# Reshaping a nanobody against Protease I

The target is Protease I from Pseudomonadota, or possibly one domain of it.

Target sequence: MADLSTRRVLILATNQFEESELFKPRQALLDAGAEVELASIDTDPIQGVVHDEEDGEQITPDMTLDEVDTHRYHALVIPGGVANPDTMRLQKRAIAIVREFMEEGKTVASICHGPWLLVEADVVKGKRMTSWPSVRTDLRNAGAEVVDEEVVVDGNLITSRNPDDLPAFNDALLKALDKVPEAA

The binder is a 126-residue nanobody whose binding loops are CDR1, CDR2 and CDR3.

Starting design: QVQLQESGGGLVQAGGSLRLSCAASERISNFLAIGWFRQGPGKEREFAAAIRLAVGKTYYADSVKGRFTISRDNDKNTVYLQMNSLKPDDTAVYYCAAQERGVGKFGLKPEQYHYWGQGTQVTVSS

Here is the predicted structure of the unmutated complex.
């Protein structure tokens, strides 16, 4: 079992996030001992959905996007939903955070429509990845090698398609964080 | 089961200083915020100071700004309140409280805090 007690993970999400794609990775990381923090557009509670409906759980962000210091984190997790990444990709600070993680080679895990942020950040050229089916043309047009697999790991980038892929997604995320050196 | 335990209260002359400690039974990074509230004689419980633990941002009531400093030691699971230039009006029972992560809206009102200590008495004599 991985011991991630020295790891710190950032989640980016806003309203209408797919409930399981935030809560299940978050819980898996917490169970492994990691610190997990949520950044959003503001600090008001954000509404989860199940299949893009308003009957999911809410969660309160720990900080705003402007309050994020990327140097504090070993990994970035981008959950899906439709409206969540559609709104988040418009936030210049969110896109800057994505670029900073990708430029430094730190773990980035994104699922479902979450890869829209990677497209917006222009960081997918030459990457092997997956997503929700409707996003795959966007990824391909942005220069990615797109496949239909439950999890794809290409260096620091971990991607998956939908909630059914969460066990594989979480396993890959935990393994990636277990390999990160503790000392800088 | 979260437990918060205050210490450091006591009797002090006006102009003096005290340092309160709030020891948590778990990592303080598990909370959204930890704050100090106080209840003076014949008064309602009021906000004094708070810290948002993810970012370290601090908040103070106007009545204590410049005199009180909230800080933390993650390794000891402890939040401190350094109280300087104490006045008789600072006489109160001081409560440590924690706001649970992920639940409700961040704020500085007692109703937003989920866990409370037993309180420690601070008495400032003239």
């Amino acid at each position: 079992m991985a011991d991630l007690s020295t790891r710190r993970v950032l989640i980016l999400a806003t309203n209408q996030f797919e409930e399981s794609e935030l809560f299940k990775p978050r819980q898996a990381l917490l169970d492994a001992g990691a610190e997990v923090e949520l950044a959003s557009i503001d600090t008001d509670p954000i509404q989860g959905v199940v299949h893009d409906e308003e009957d999911g759980e809410q969660i309160t962000p720990d900080m705003t996007l402007d309050e994020v210091d990327t140097h504090r984190y070993h990994a970035l997790v981008i959950p899906g939903g439709v409206a969540n990444p559609d709104t988040m990709r418009l936030q210049k600070r969110a896109i800057a955070i994505v670029r900073e993680f990708m430029e430094e080679g730190k773990t980035v895990a994104s699922i479902c429509h979450g890869p829209w942020l990677l497209v917006e950040a222009d960081v997918v050229k030459g990457k092997r990845m997956t997503s929700w089916p409707s996003v795959r043309t966007d990824l391909r047009n942005a220069g990615a090698e797109v496949v239909d697999e439950e999890v794809v790991v290409d260096g620091n980038l971990i991607t998956s398609r939908n909630p059914d892929d969460l066990p594989a997604f979480n396993d890959a995320l935990l393994k990636a964080l277990d390999k990160v050196p503790e000392a800088a | 089961q979260v437990q918060l335990q205050e210490s450091g209260g006591g009797l002090v002359q006006a102009g003096g200083s005290l340092r309160l400690s709030c020891a948590a039974s778990e990592r303080i990074s598990n909370f959204l915020a930890i704050g100090w509230f106080r209840q003076g004689p014949g008064k309602e419980r009021e906000f004094a100071a708070a810290i948002r633990l993810a970012v370290g941002k601090t908040y103070y009531a106007d009545s204590v700004k410049g005199r009180f400093t909230i800080s933390r030691d993650n390794d000891k699971n402890t939040v401190y309140l350094q109280m300087n230039s104490l006045k008789p009006d600072d006489t109160a029972v001081y409560y440590c409280a924690a706001q649970e992560r992920g639940v409700g809206k961040f704020g500085l009102k007692p109703e937003q805090y989920h866990y409370w200590g037993q309180g420690t008495q601070v008495t400032v004599s003239s």

The target site spans helix residues R26, E67 and R72, strand residues E35 to E37, Q58 and I59, and loop residues T43 to P45 and T60 to M63. Numbering is sequential along each chain, not an antibody scheme.

All structures and binding changes here are computed, not measured. Each round alters the running best and is compared with it.

## Round 1: K to P at position 105, K to E at position 109

Q: What follows from replacing two CDR3 lysines?

A: The pair is predicted to diminish binding sharply. K105 forms a salt bridge with the target's D44, while K109 has no steady contact, and the variant cannot be placed reliably. The lost bridge is a plausible cause, but the swaps cannot be separated. Neither is kept.

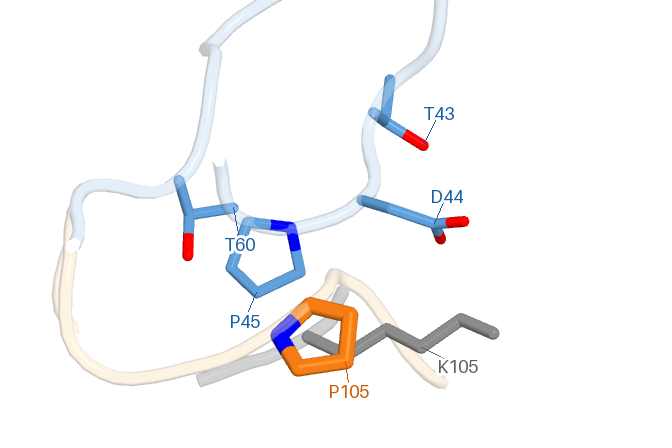
K to P at position 105, overlaid on the earlier pose near target D44 and P45, with the old side chain gray, the new orange and target residues blue. These views use one predicted model apiece and draw its polar contacts as dashes; the discussion ignores those that don't recur across predictions.

## Round 2: R to S at position 27, E to Q at position 100

Q: How does neutralizing a charge in both CDR1 and CDR3 play out?

A: Together, the swaps are predicted to boost binding, and both enter the running best. Position 27 gives up its salt bridge to target E35, position 100 has no steady contact either way, and the binder's V55 gains packing against target E67. The bridge appears dispensable, though neither swap can be credited alone.

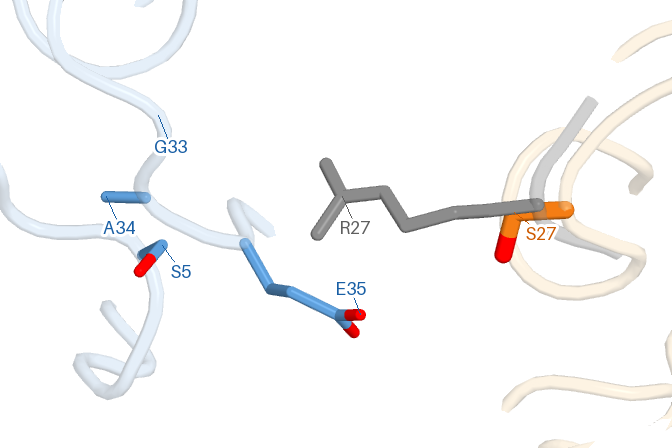
R to S at position 27, near target A34 and E35.

## Round 3: S to A at position 29

Q: What happens without this CDR1 hydroxyl?

A: Predicted binding is essentially unchanged, and serine stays. Alanine loses the hydrogen bond to target E35, which suggests that bond contributes little.

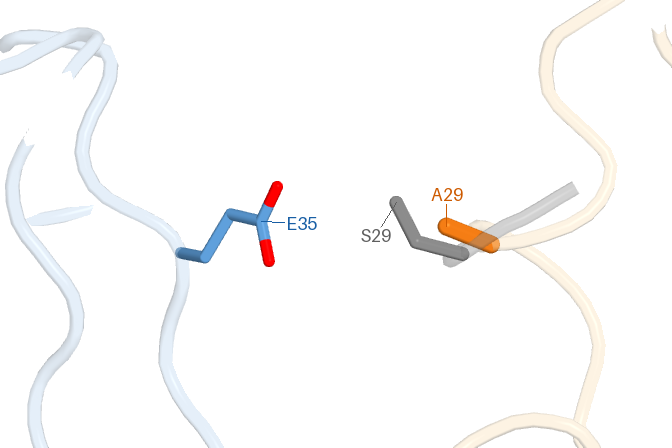
S to A at position 29, near target E35.

## Round 4: L to K at position 32, K to P at position 105

Q: What does lysine in CDR1 do alongside proline in CDR3?

A: This combination is predicted to diminish binding greatly and is dropped. L32 lightly brushes target T60, P61 and D62, and K105 pairs with D44; the variant has no dependable pose. Proline, shared with round 1, is a suspect but is not isolated.

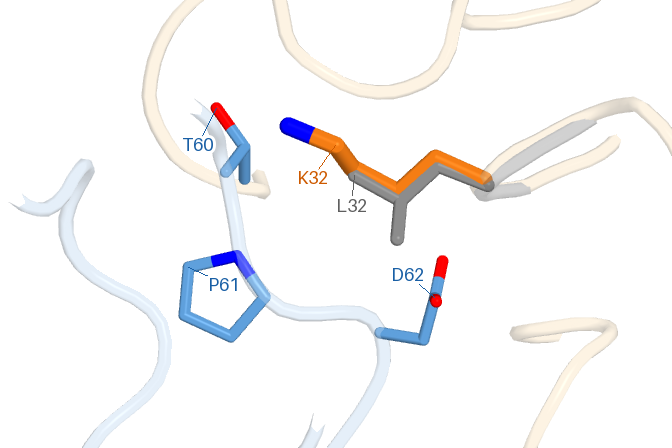
L to K at position 32, overlaid on the earlier pose near target T60, P61 and D62.

## Round 5: S to L at position 29

Q: How does leucine fare in this CDR1 spot?

A: It is predicted to diminish binding, so serine remains. The hydrogen bond to target E35 disappears with nothing in its place. Alanine loses it harmlessly, so leucine's hydrophobic bulk is the likelier problem.

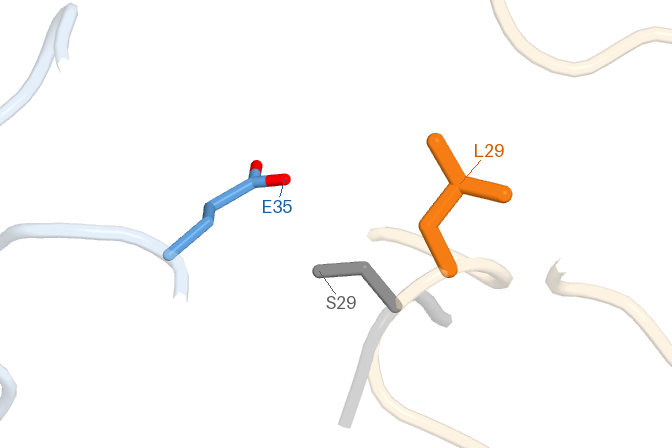
S to L at position 29, near target E35.

## Round 6: S to T at position 29

Q: And threonine in the same place?

A: Binding is predicted to hold about level, and the running best stands. Threonine keeps a hydroxyl but only grazes target E35. Small size seems to matter more here than hydrogen bonding.

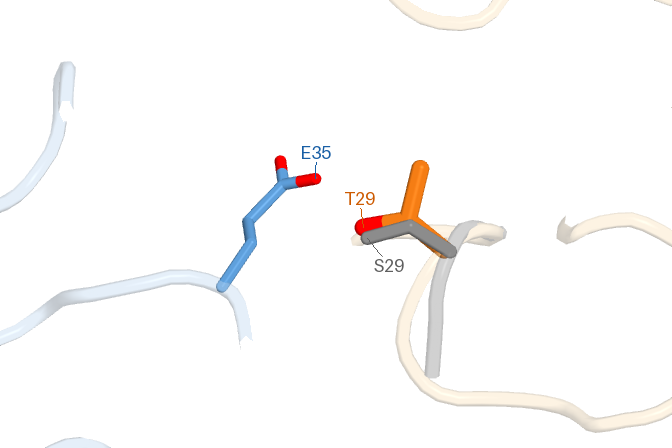
S to T at position 29, near target E35.

## Round 7: K to H at position 105

Q: What does histidine do in place of this CDR3 lysine?

A: The swap is predicted to diminish binding severely and is discarded. No trustworthy pose emerges. Shorter and mostly uncharged, histidine probably cannot maintain the salt bridge to target D44, a reading that also fits both proline variants.

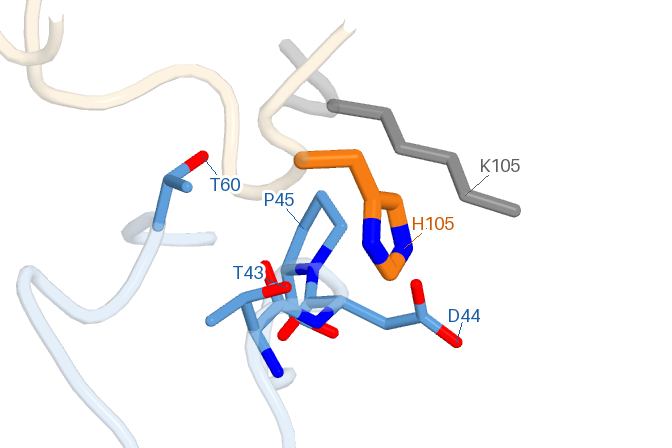
K to H at position 105, overlaid on the earlier pose near target D44 and P45.

## Round 8: V to I at position 55, F to M at position 106

Q: What comes of two hydrophobic exchanges, in CDR2 and CDR3?

A: They are predicted to diminish binding steeply, and neither is retained. V55 rests against target M63 and E67, while F106 skims T43. The variant's placement is uncertain. Isoleucine might crowd its neighbors, or losing the ring might unsettle CDR3.

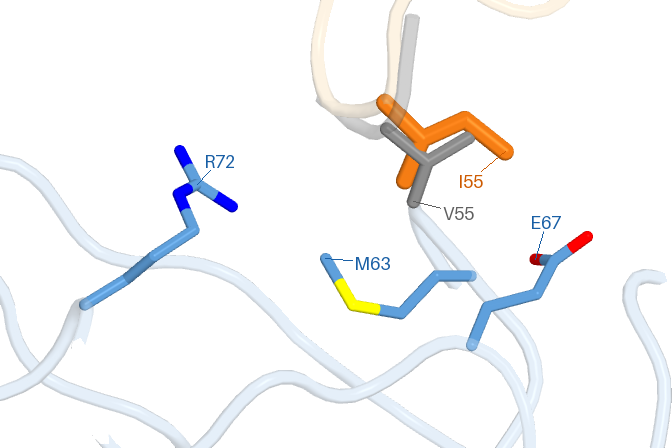
V to I at position 55, near target M63, E67 and R72.

## Round 9: G to A at position 102

Q: What is the effect of one added methyl in CDR3?

A: Alanine is predicted to boost binding and joins the running best. It preserves glycine's backbone-to-backbone hydrogen bond with target T60, adds another from its backbone to T60, and packs against I59. The methyl likely supplies hydrophobic contact while steadying the loop.

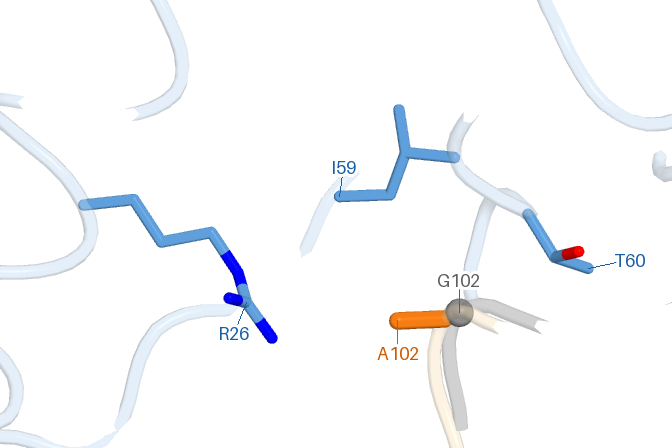
G to A at position 102, near target I59 and T60.

## Round 10: G to Q at position 104

Q: How does glutamine do at this CDR3 glycine?

A: It is predicted to diminish binding drastically, so glycine stays. G104 hydrogen bonds to target T60 through its backbone, and the variant finds no convincing pose. The loop may need glycine's flexibility or lack room for a side chain.

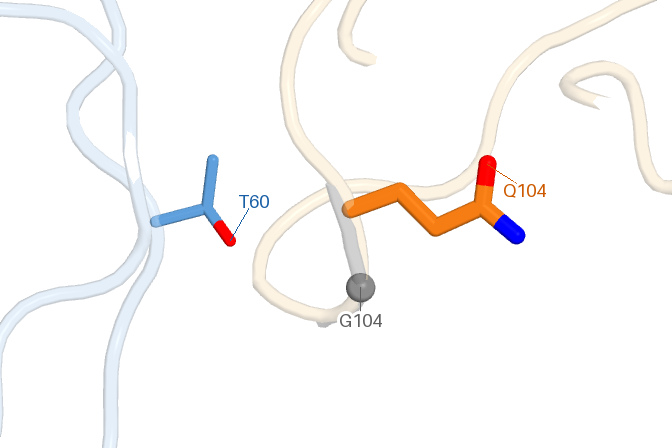
G to Q at position 104, overlaid on the earlier pose near target T60.

## Round 11: A to I at position 54

Q: What does a larger, branched residue bring to CDR2?

A: The swap is predicted to boost binding and is carried forward. A backbone hydrogen bond to target R72 gives way to packing against E37 and D62, probably along their carbon portions. The binder's R101 also no longer lies close to target R26, which may ease repulsion between positive charges.

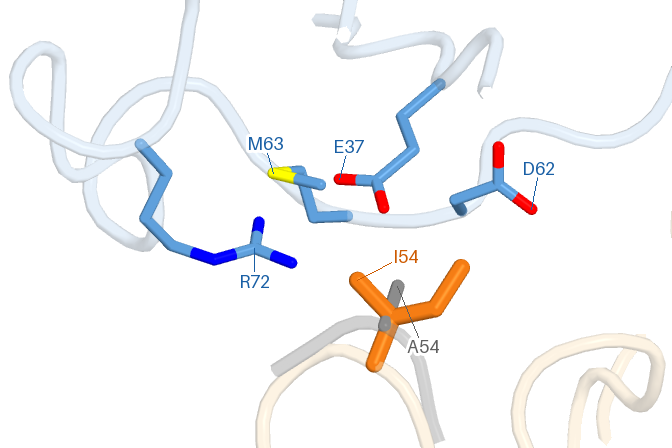
A to I at position 54, near target E37, D62 and R72.

## Round 12: L to Y at position 32

Q: What happens with an aromatic ring in this CDR1 position?

A: Tyrosine is predicted to diminish binding substantially and is left behind. By now L32 packs against target D62, and tyrosine does too, but the binder's K105 loses a contact with target P45. The ring may nudge CDR3, though the contacts do not fully explain the drop.

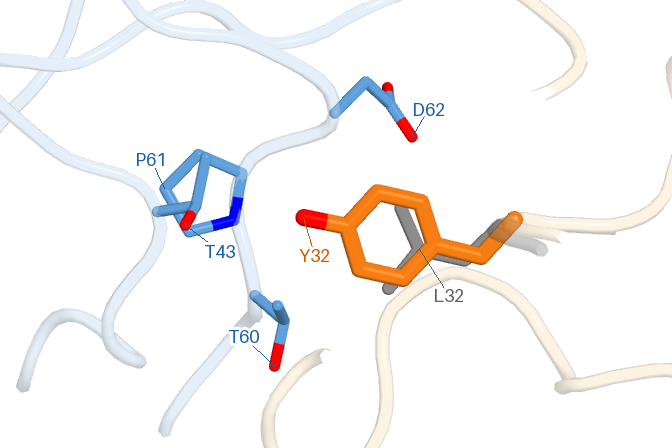
L to Y at position 32, near target T60, P61 and D62.

## Round 13: V to D at position 103

Q: How does a negative charge fare here in CDR3?

A: Aspartate is predicted to diminish binding heavily, and valine stays. V103 makes only glancing contact with target T60, yet the variant lacks a reliable pose. Valine may instead help shape the loop.

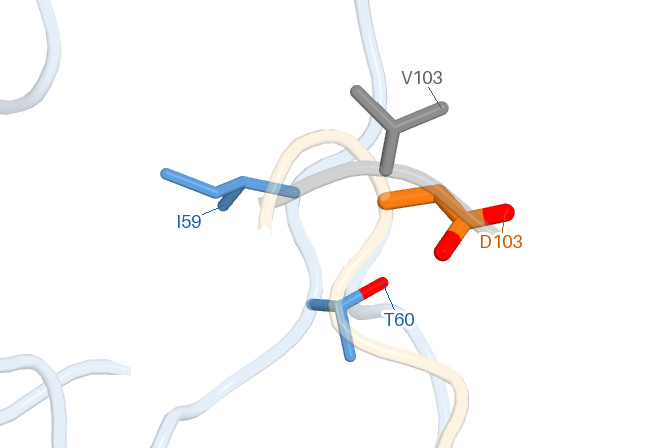
V to D at position 103, overlaid on the earlier pose near target I59 and T60.

## Round 14: I to L at position 54

Q: What does moving the branch point of this CDR2 residue do?

A: Leucine is predicted to diminish binding sharply and is not adopted. I54 nestles against target E37 and D62, whereas its isomer cannot be placed with confidence. Shape, more than hydrophobicity alone, seems to decide the fit.

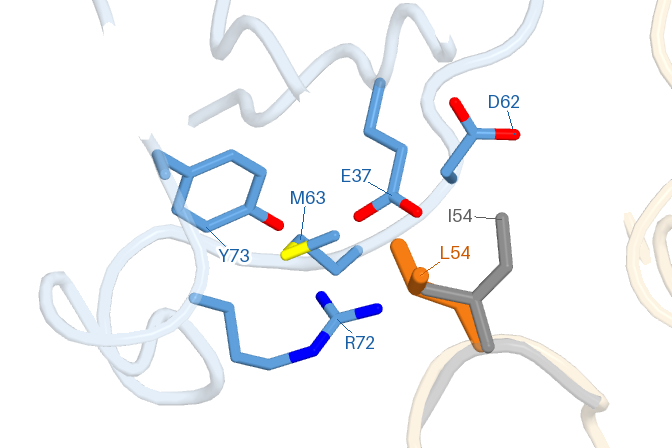
I to L at position 54, overlaid on the earlier pose near target E37 and D62.

## Round 15: V to K at position 103

Q: What about a positive charge at this CDR3 position?

A: Lysine is predicted to diminish binding greatly, so valine remains. Its faint contact with target T60 explains little, and the variant's pose is uncertain. Since both charges fare poorly, a compact nonpolar residue probably suits the loop.

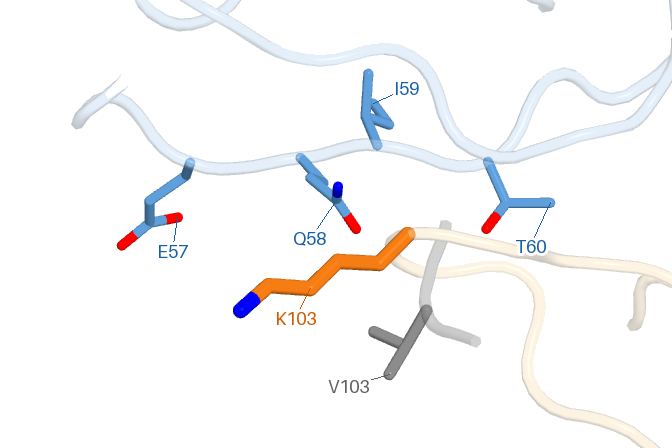
V to K at position 103, overlaid on the earlier pose near target Q58, I59 and T60.

## Round 16: R to K at position 52

Q: What results from exchanging one basic residue for another in CDR2?

A: The exchange is predicted to diminish binding severely and is set aside. R52 forms a salt bridge with target E67 and a hydrogen bond to the D62 backbone; lysine yields no dependable pose. Arginine's longer, forked side chain may be needed to reach both.

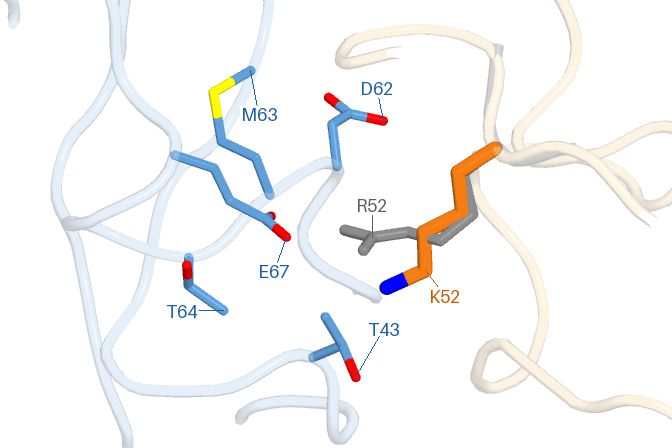
R to K at position 52, overlaid on the earlier pose near target D62 and E67.

## Round 17: R to F at position 101, A to L at position 102

Q: How do two adjacent large hydrophobic residues fare in CDR3?

A: They are predicted to diminish binding drastically, and both are dropped. R101 binds target D62 by a salt bridge and the V36 backbone by a hydrogen bond, while A102 engages I59 and T60. The variant has no credible placement. Lost polar contacts, crowding or both could be responsible.

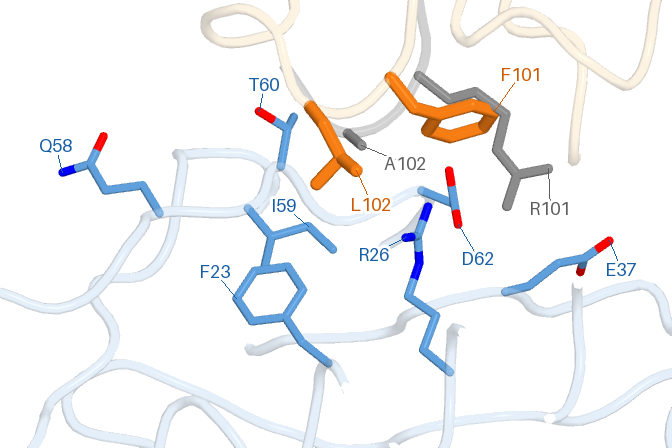
R to F at position 101 and A to L at position 102, overlaid on the earlier pose near target I59, T60 and D62.

## The resulting design

The overall best comes from round 11 and carries S27, I54, Q100 and A102. Its interface is modelled confidently, and its predicted binding is far better than the starting design's.

Final design: QVQLQESGGGLVQAGGSLRLSCAASESISNFLAIGWFRQGPGKEREFAAAIRLIVGKTYYADSVKGRFTISRDNDKNTVYLQMNSLKPDDTAVYYCAAQQRAVGKFGLKPEQYHYWGQGTQVTVSS

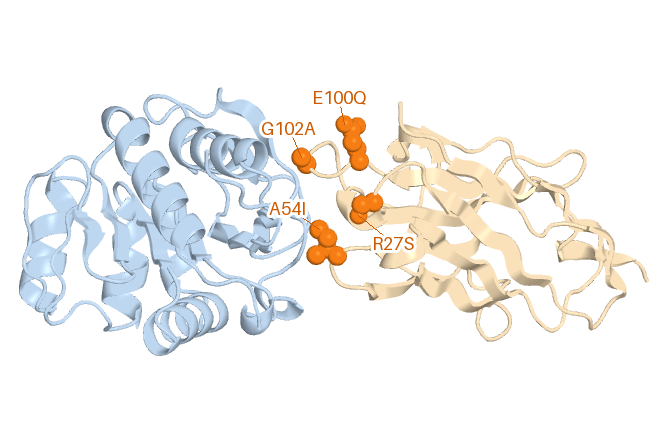
The final complex, with the target pale blue, the binder pale orange and side chains that differ from the start as orange spheres.

## What this target wants

The predictions favor long, positively charged binder residues facing the target's acids: R52 at E67, R101 at D62 and K105 at D44. Between them, they favor closely fitted nonpolar side chains: L32 against D62, I54 against E37 and D62, V55 against M63 and E67, and A102 against I59. The backbones of A102 and G104 hold target T60, while bonds to target E35 appear optional.

They disfavor leucine at binder positions 29 and 54, tyrosine at 32, either charge at 103, glutamine at 104, histidine at 105 and lysine at 52. Even chemically similar replacements can carry a large predicted cost here.